The target was an Hpt domain-containing protein from Gemmobacter.

Target sequence: MACAVIALSPREFLREDAGAISEICDRLGPDTAARVLARSIEDLALAVAAIATQVRLHDLADVQWHSRRVQKLALGLGLISLANVAGDLRRSHSDPTAFAAVCARLMRVASRSLVGLSREWVAGR

Starting nanobody, numbered sequentially along the chain: QVQLQESGGGLVQAGGSLRLSCAASGSTFDIYAMGWYRQAPGKEREFVAGIIWSGDTYYADSVKGRFTISRDNDTVYLQMNSLKPEDTAVYYCAASTVSLLFSLAGVAYWGQGTQVTVSS

In silico complex, binder last:
């Protein structure tokens, strides 16, 4: 038995694995999956916000840690493009120009991905 | 590095109960969730139950109402009641640094497994 399917249409240049959320729904059932997805989306948003704060304040001590969290959460939710950019951010650590460019890309990709999931989630209530 | 040590597996009759334990040791400060997966012969490893350090618990549909996960510090327990032959598997403790313990992508550390066998 599956949850109400969240239709993940491909968005402009974003790669998504629609099967990831369907698998969670199949495994846990609709009520548990809803709680899990809501928590995971919130944690992802908080991790992205933490990166933005650390970069804005020039406090880069934990950027690697939060980027790993973003990558793991994104993969679990099927947000392939976001996971890839988080990986790129981790690899660009020692090149300030590349780091700034990748960080800007991360924020754009994360905003699009999270808005899409939040709208699908809210609409399905 | 985190080490996970399972205990409590064994042989039990159908309808019986068993309690698994998993203790985490080492550098455990960034563990956010712990729980259990199981793998029956010839099958893929599947999520069973998990607990997040916030207190939330999650169960696979196949075990809801029969299994209860709980936590005491860095040790988690799985109380398994009304056991069925279908519950026969190697049970693996899992730990995660994110909330996605129920996804293999989210698991950071695994135990070596403990056998649970439920006989008719």
């Amino acid at each position: 038995m599956a949850c109400a399917v969240i239709a993940l249409s491909p968005r402009e240049f974003l790669r998504e694995d629609a099967g990831a959320i369907s698998e969670i729904c199949d495994r846990l059932g609709p009520d548990t999956a809803a709680r899990v997805l809501a928590r995971s989306i919130e944690d992802l948003a908080l991790a992205v916000a933490a990166i933005a704060t650390q970069v804005r304040l020039h406090d880069l001590a934990d950027v690697q840690w939060h980027s790993r969290r973003v990558q793991k959460l994104a993969l679990g939710l099927g947000l392939i493009s976001l996971a890839n950019v988080a990986g790129d951010l981790r690899r660009s650590h020692s090149d300030p120009t590349a780091f700034a460019a990748v960080c800007a890309r991360l924020m754009r990709v994360a905003s699009r991905s999270l808005v899409g999931l939040s709208r699908e989630w809210v609409a399905g209530r | 590095q985190v080490q996970l040590q399972e205990s409590g597996g064994g042989l039990v009759q159908a309808g019986g109960s068993l309690r698994l334990s998993c203790a985490a040791s080492g550098s455990t400060f960034d563990i956010y969730a712990m729980g259990w997966y199981r793998q029956a012969p010839g099958k893929e490893r599947e999520f069973v139950a998990g607990i997040i350090w916030s207190g939330d618990t999650y169960y696979a549909d196949s075990v809801k109402g029969r299994f209860t996960i709980s936590r005491d510090n860095d040790t988690v327990y799985l109380q398994m009641n009304s056991l069925k032959p279908e519950d026969t598997a190697v049970y693996y403790c899992a730990a995660s640094t994110v909330s996605l313990l129920f996804s293999l992508a989210g698991v950071a550390y695994w135990g070596q497994g403990t056998q649970v066998t439920v006989s008719s």

All structures and binding effects described here were computed, and none was measured.

Trial 1 introduced p.Tyr32Lys into CDR1 of the starting nanobody, which served as the baseline. That design had no reliably placed binding pose, so the tyrosine had no known partners. Predicted binding was essentially unchanged, and the baseline stayed. The lysine variant could not be placed reliably either, leaving little to say about exchanging a ring for a positive charge here.

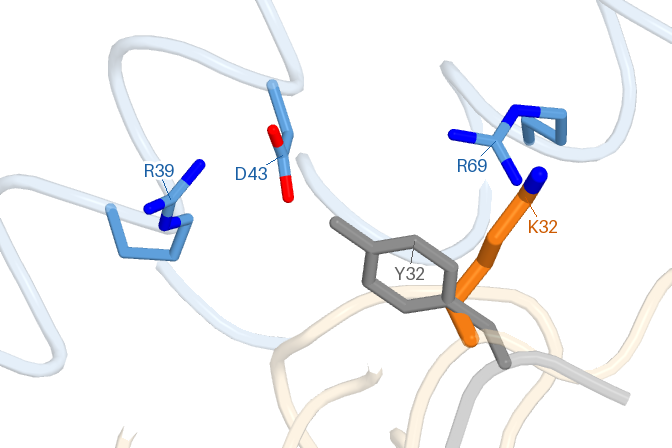
The p.Tyr32Lys site, with the old side chain in gray, the new one in orange and target residues Arg39, Asp43 and Arg69 in blue. Dashes in these pictures mark polar contacts in a single prediction; the description keeps to bonds found in a majority of the models.

Trial 2 made p.Leu100Ser in CDR3, where the leucine's contacts were likewise unknown. The result was a predicted loss, and the mutation was dropped. There was still no dependable pose to explain it, although replacing leucine with a small polar residue may have removed useful hydrophobic surface from the loop.

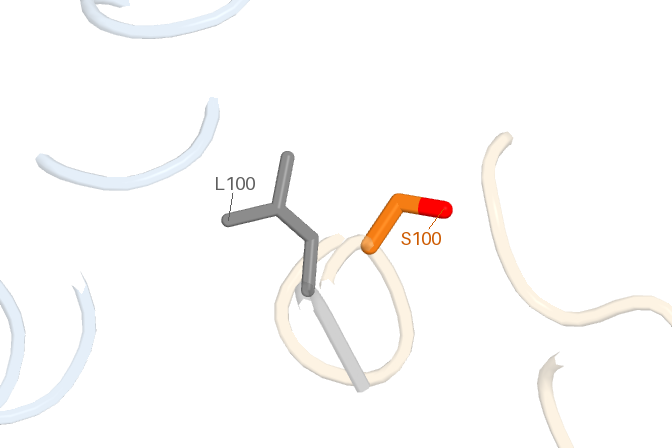
The p.Leu100Ser site, with the old binder laid onto the new pose and no target residue near enough to draw.

In trial 3, p.Thr97His replaced another CDR3 residue with no assignable contacts. A predicted loss followed, so threonine stayed. Histidine is larger and lacks threonine's branch next to the backbone, but with the binding mode still unresolved, no particular interaction could be blamed.

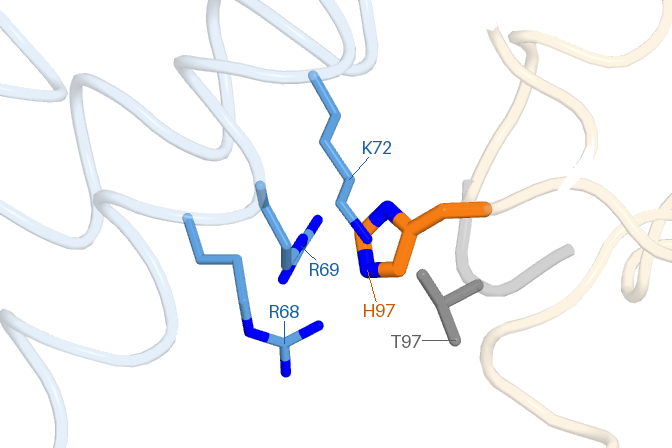
The p.Thr97His site with target residues Arg68, Arg69 and Lys72.

Trial 4 combined p.Tyr58Phe in CDR2 with p.Phe102Ile in CDR3. Neither original ring had established partners. Together the mutations gave a predicted gain and became the baseline.

The nanobody now had a well-defined pose. Its Phe58 lay against target Thr32, Arg35 and Val36, while its Ile102 nestled against target Ile24, Arg27 and Leu28. Both patches offered nonpolar surface, including the hydrocarbon stems of the arginines, which plausibly suited these side chains. This trial alone could not show which mutation mattered.

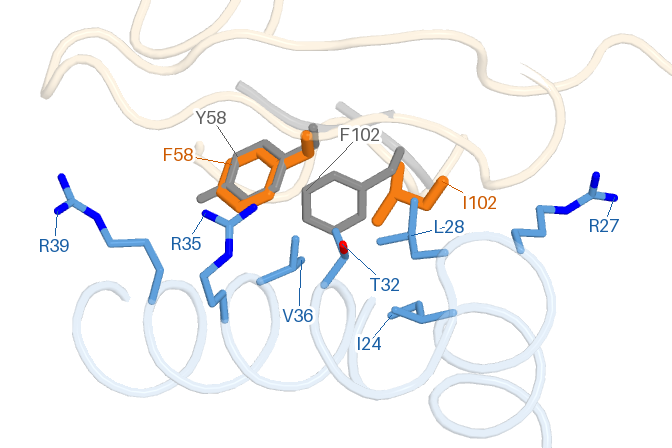
The p.Tyr58Phe and p.Phe102Ile sites with target residues Ile24, Arg27, Leu28, Thr32, Arg35, Val36 and Arg39.

Trial 5 applied p.Phe58Tyr, restoring the hydroxyl to the ring that rested on target Thr32, Arg35 and Val36. This brought a predicted gain and was carried forward.

Tyr58 kept the contacts with target Thr32 and Val36 but not Arg35. Elsewhere, binder Thr97 settled against target Trp65, binder Asp30 lost its hydrogen bond to that tryptophan, and binder Ile52 came away from target Arg39. These shifts did not clearly explain the gain, though a hydroxyl may suit a partly exposed ring. The baseline now differed from the start only by p.Phe102Ile, so that mutation accounted for the progress so far.

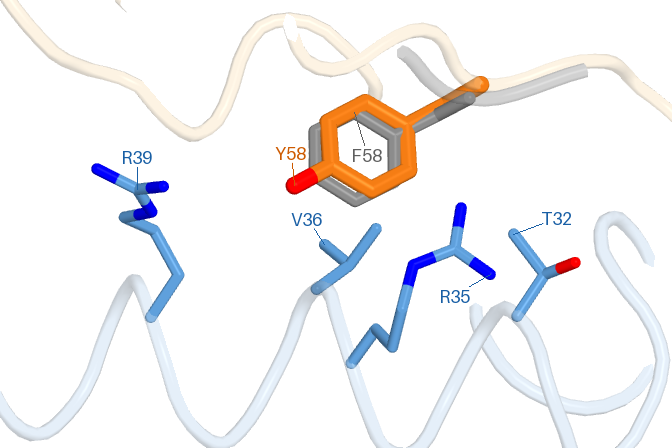
The p.Phe58Tyr site with target residues Thr32, Arg35, Val36 and Arg39.

Trial 6 paired p.Tyr32Ser in CDR1 with p.Ala105Ser in CDR3. The tyrosine had only grazed target Arg39, Asp43 and Arg69, and the alanine had sat against target Leu75. The pair earned a predicted gain, and both serines entered the baseline.

Ser32 made no lasting contact with the target. Ser105 stayed against target Leu75 and added hydrogen bonds to the backbone of target Lys72 and Gly76. A small hydroxyl can reach exposed backbone groups on a helix without taking up much room. That could have helped, as could removing a bulky ring that did little, but the two effects were not separated here.

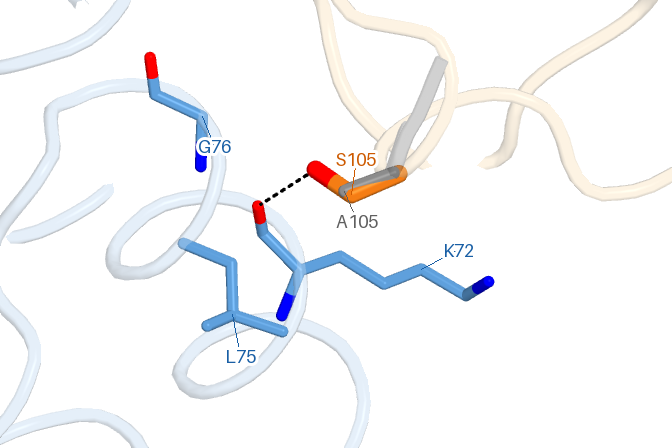
The p.Ala105Ser site with target residues Lys72, Leu75 and Gly76.

Trial 7 tested p.Val98Phe in CDR3, at a valine that fitted against target Arg69, Lys72 and Leu73. The predicted loss was large, and valine was retained. The variant no longer had a dependable pose. The spot formed by the leucine and the stems of the basic residues probably could not accommodate a rigid aromatic ring.

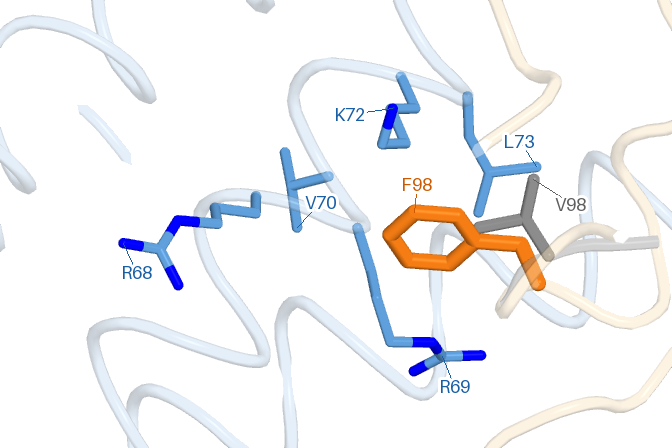
The p.Val98Phe variant laid onto the earlier design's pose, with target residues Arg68, Arg69, Val70, Lys72 and Leu73.

With p.Ile102Phe, trial 8 returned the original residue to a position where isoleucine was touching target Ile24 and Leu28. This produced a large predicted loss and was discarded. The binding mode became uncertain again, as it had been in the starting design. Both residues are hydrophobic, so shape was the likely difference, with a compact branched chain fitting where a flat ring did not.

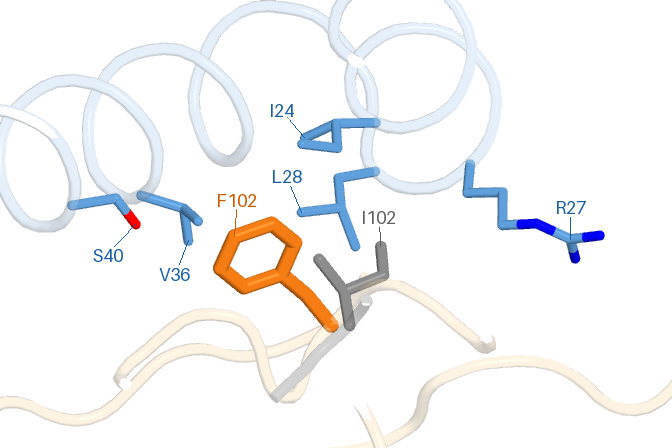
The p.Ile102Phe site with target residues Ile24, Arg27, Leu28, Val36 and Ser40.

Trial 9 made p.Ile102Tyr at the same contact with target Ile24 and Leu28. It too came out as a large predicted loss, leaving the baseline as it was. No reliable pose emerged. Adding a hydroxyl did not rescue the ring, which supported the idea that aromatic bulk was the problem.

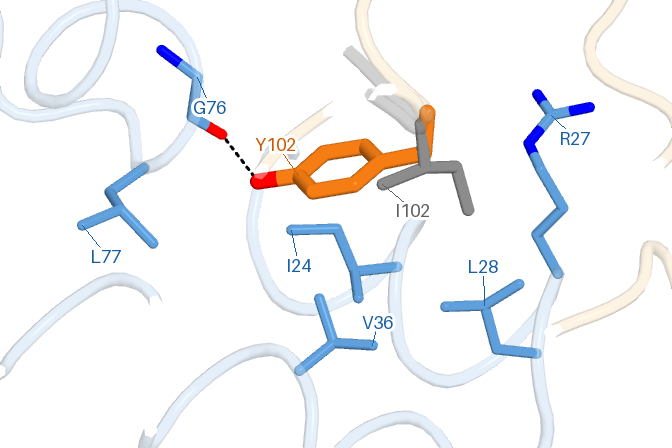
The p.Ile102Tyr site with target residues Ile24, Arg27, Leu28, Val36, Gly76 and Leu77.

In trial 10, p.Ser32Tyr put tyrosine back in place of a serine that had no persistent target partner. The change registered as a predicted loss, so serine stayed.

The ring again only brushed target Arg39, Asp43 and Arg69, while binder Ser105 lost its hydrogen bond to the backbone of target Lys72. Because Ser105 was present in both designs, this comparison showed that p.Tyr32Ser had value of its own. The effect may have been indirect, with the tyrosine nudging CDR3 while offering little contact in return.

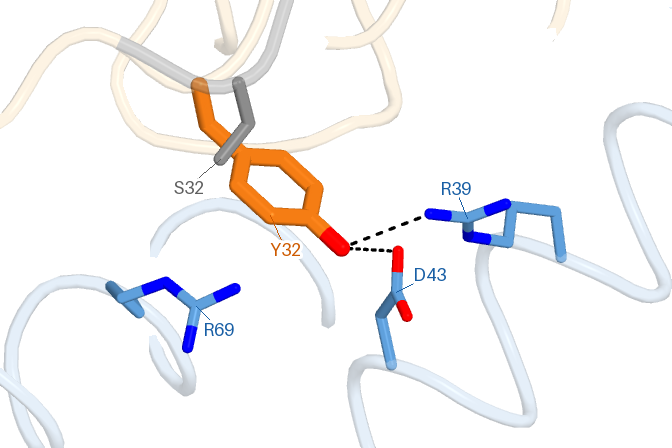
The p.Ser32Tyr site with target residues Arg39, Asp43 and Arg69.

Trial 11 brought p.Val98Phe and p.Ile102Tyr together. The valine had been resting on target Arg69, Lys72 and Leu73, and the isoleucine on target Ile24 and Leu28. A large predicted loss ruled out the combination. As with each mutation alone, the nanobody could not be placed with confidence, and nothing suggested that one ring compensated for the other.

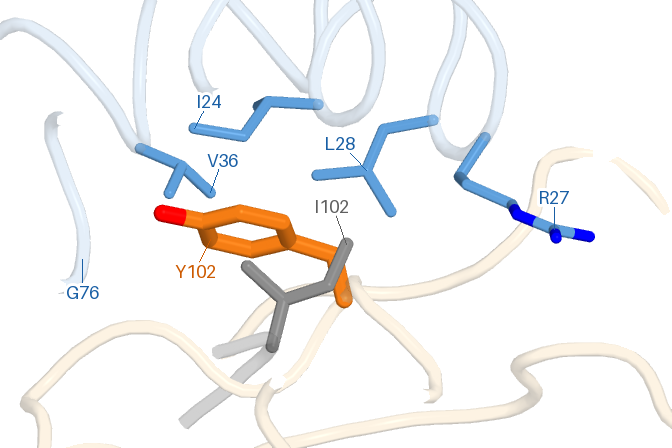
The p.Ile102Tyr site in the double variant, with target residues Ile24, Arg27, Leu28, Val36 and Gly76.

Trial 12 used p.Val98Ile to add one carbon to the side chain lying against target Arg69, Lys72 and Leu73. The outcome was a predicted gain, and Ile98 joined the baseline.

Isoleucine touched the same target residues. It retains valine's branch at the beta carbon, so it probably filled the site a little better without the disruption caused by phenylalanine. Meanwhile, binder Ser105 lost its contact with target Leu75 and its hydrogen bonds to the backbone of target Lys72 and Gly76. Those interactions were apparently dispensable.

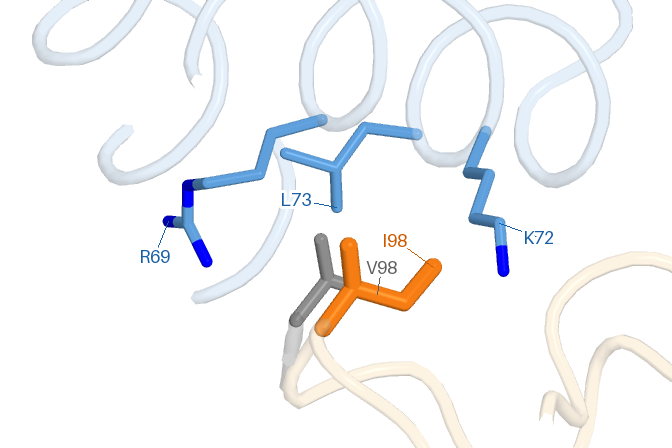
The p.Val98Ile site with target residues Arg69, Lys72 and Leu73.

Trial 13 swapped a hydroxyl for a methyl group through p.Thr97Val. The threonine had been hydrogen bonded to target Arg69 through its own backbone. The computation returned a large predicted loss, and the mutation was not kept.

Val97 preserved that bond, but contacts disappeared in CDR2: binder Ile52 left target Arg39, and the backbone of binder Thr57 lost its hydrogen bond to target Arg35. Since valine is nearly the same shape as threonine, the hydroxyl may have helped set the loop's conformation and thus the seating of the nanobody. The local contacts alone did not explain the loss.

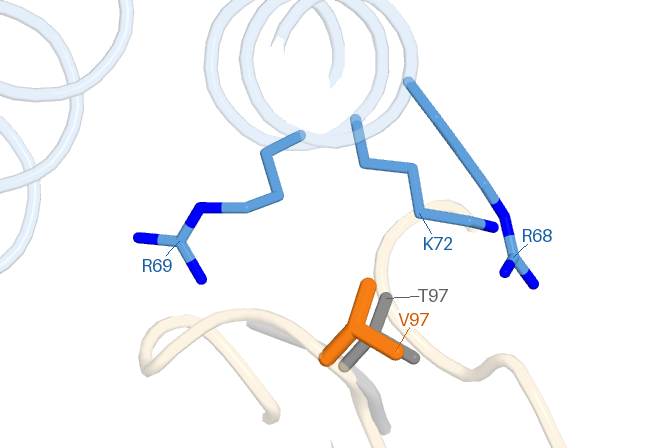
The p.Thr97Val site with target residues Arg68, Arg69 and Lys72.

Trial 14 changed neighboring parts of CDR3 with p.Ile98Leu and p.Ser103Asn. The isoleucine had been seated on target Arg69, Lys72 and Leu73, whereas the serine had only skimmed target Gly76. Both were set aside after a large predicted loss.

The variant had no well-defined pose. Leucine branches farther from the backbone than isoleucine, and asparagine needs more room than serine, so either might have disturbed the fit. Neither was tested alone.

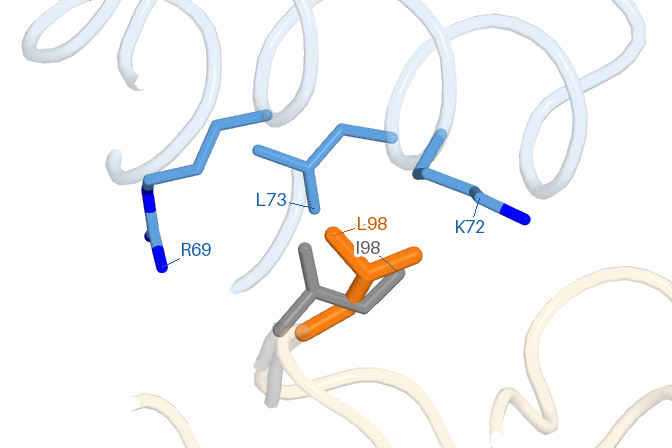
The p.Ile98Leu site with target residues Arg69, Lys72 and Leu73.

In trial 15, p.Asp56Ile replaced a CDR2 aspartate that formed a salt bridge with target Arg39. This led to a large predicted loss, and aspartate remained.

Ile56 still leaned on the arginine, and binder Ser99 picked up a hydrogen bond to target Ser40. Evidently neither made up for the change. The likeliest reason was that a hydrophobic side chain could cover the arginine but could not balance its charge.

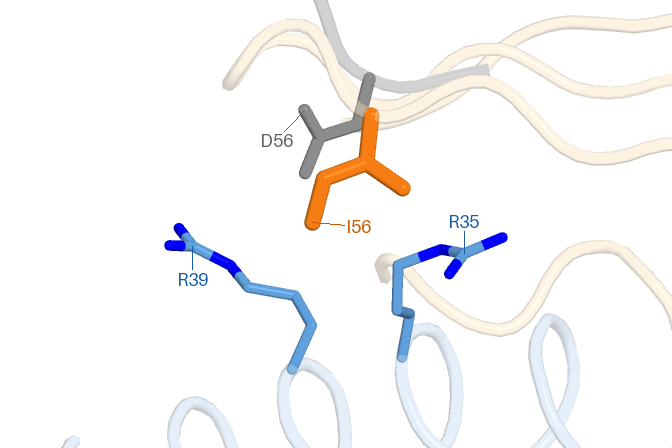
The p.Asp56Ile site with target residues Arg35 and Arg39.

Trial 16 joined p.Ser32Tyr with p.Thr97Val. In this baseline the serine made only glancing contact with target Arg69, and the threonine's backbone hydrogen bonded to the same residue. The combination showed a predicted loss and was not adopted.

Tyr32 was just as marginal against target Arg69. Val97 kept the backbone bond and also touched target Lys72, which gained a hydrogen bond from the backbone of binder Ser105. The loss was milder than with p.Thr97Val alone, suggesting that the two positions influenced each other. Even so, the added contacts did not translate into better predicted binding than the baseline's.

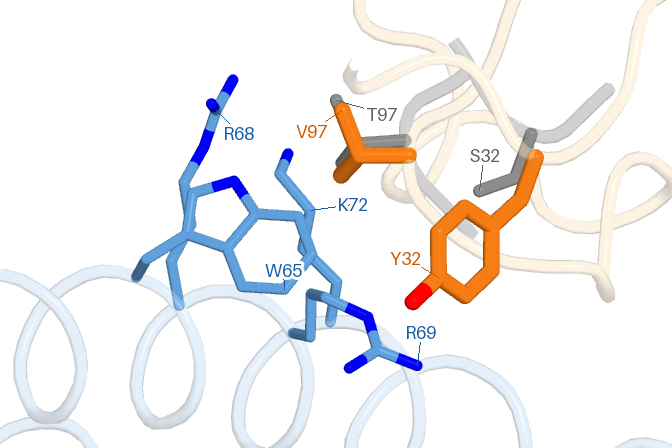
The p.Ser32Tyr and p.Thr97Val sites with target residues Trp65, Arg68, Arg69 and Lys72.

Trial 17 introduced p.Ile52Trp and p.Ser54Glu in CDR2. The isoleucine had been lying against target Arg39, which the serine scarcely reached. The pair yielded a predicted gain and became the baseline.

Trp52 spanned target Val36 and Arg39, and Glu54 formed a salt bridge with Arg39 while binder Asp56 gave up its own. Binder Ser99 also came to rest against that arginine. A broad ring is well suited to lying along an arginine side chain, and the glutamate kept an acidic partner in place. Both could have contributed, and their shares were not resolved.

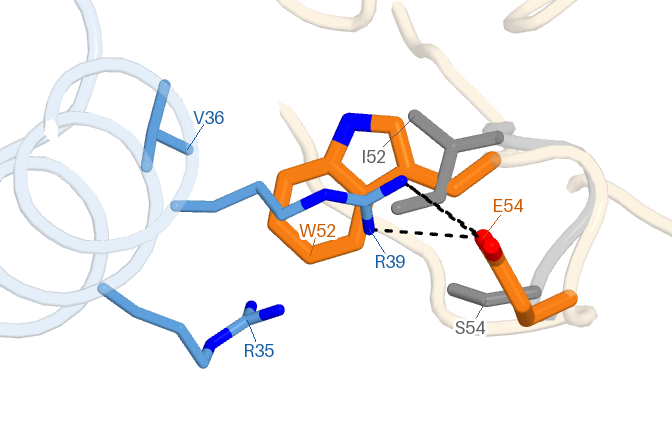
The p.Ile52Trp and p.Ser54Glu sites with target residues Arg35, Val36 and Arg39.

The best design overall was the one from trial 17, carrying p.Tyr32Ser, p.Ile52Trp, p.Ser54Glu, p.Val98Ile, p.Phe102Ile and p.Ala105Ser. It showed a large predicted gain over the start and had a confidently modelled interface.

Final nanobody sequence: QVQLQESGGGLVQAGGSLRLSCAASGSTFDISAMGWYRQAPGKEREFVAGIWWEGDTYYADSVKGRFTISRDNDTVYLQMNSLKPEDTAVYYCAASTISLLISLSGVAYWGQGTQVTVSS

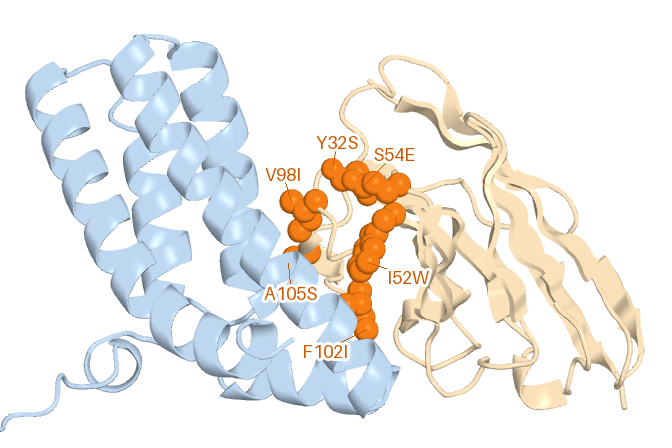
The whole final complex, with the target in pale blue, the binder in pale orange and side chains that differ from the start as orange spheres.

Taken together, the predictions favored a CDR3 that laid aliphatic side chains against the target's helices. Binder Ile102 fitted target Ile24, Arg27 and Leu28, and binder Ile98 fitted target Arg69, Lys72 and Leu73. Between them, binder Leu100 covered target Ile24, Ser40, Gly76 and Leu77, which may explain why serine had been a poor substitute. Polar residues completed the loop: binder Thr97 lay on target Trp65 and bonded through its backbone to target Arg69, and binder Ser99 hydrogen bonded to target Asp43.

In CDR2, the predictions favored an acidic partner for target Arg39, supplied first by binder Asp56 and then by Glu54 alongside Trp52. Tyrosine was preferred to phenylalanine at binder position 58, against target Leu28, Thr32 and Val36, and the backbone of binder Thr57 held target Arg35.

Other modelled contacts were never tested by mutation. Binder Asp30 touched target Trp65. In the framework, binder Glu46 formed a salt bridge with target Arg27, Asp61 bonded to it backbone to backbone, Phe47 rested on target Leu28, and Lys64 hydrogen bonded to target Thr32 and the backbone of Leu28.

The binder changes that the predictions disfavored were aromatic rings at positions 98 and 102, serine at 100, valine or histidine in place of Thr97, tyrosine rather than serine at 32, and removal of the acid facing target Arg39 without supplying another.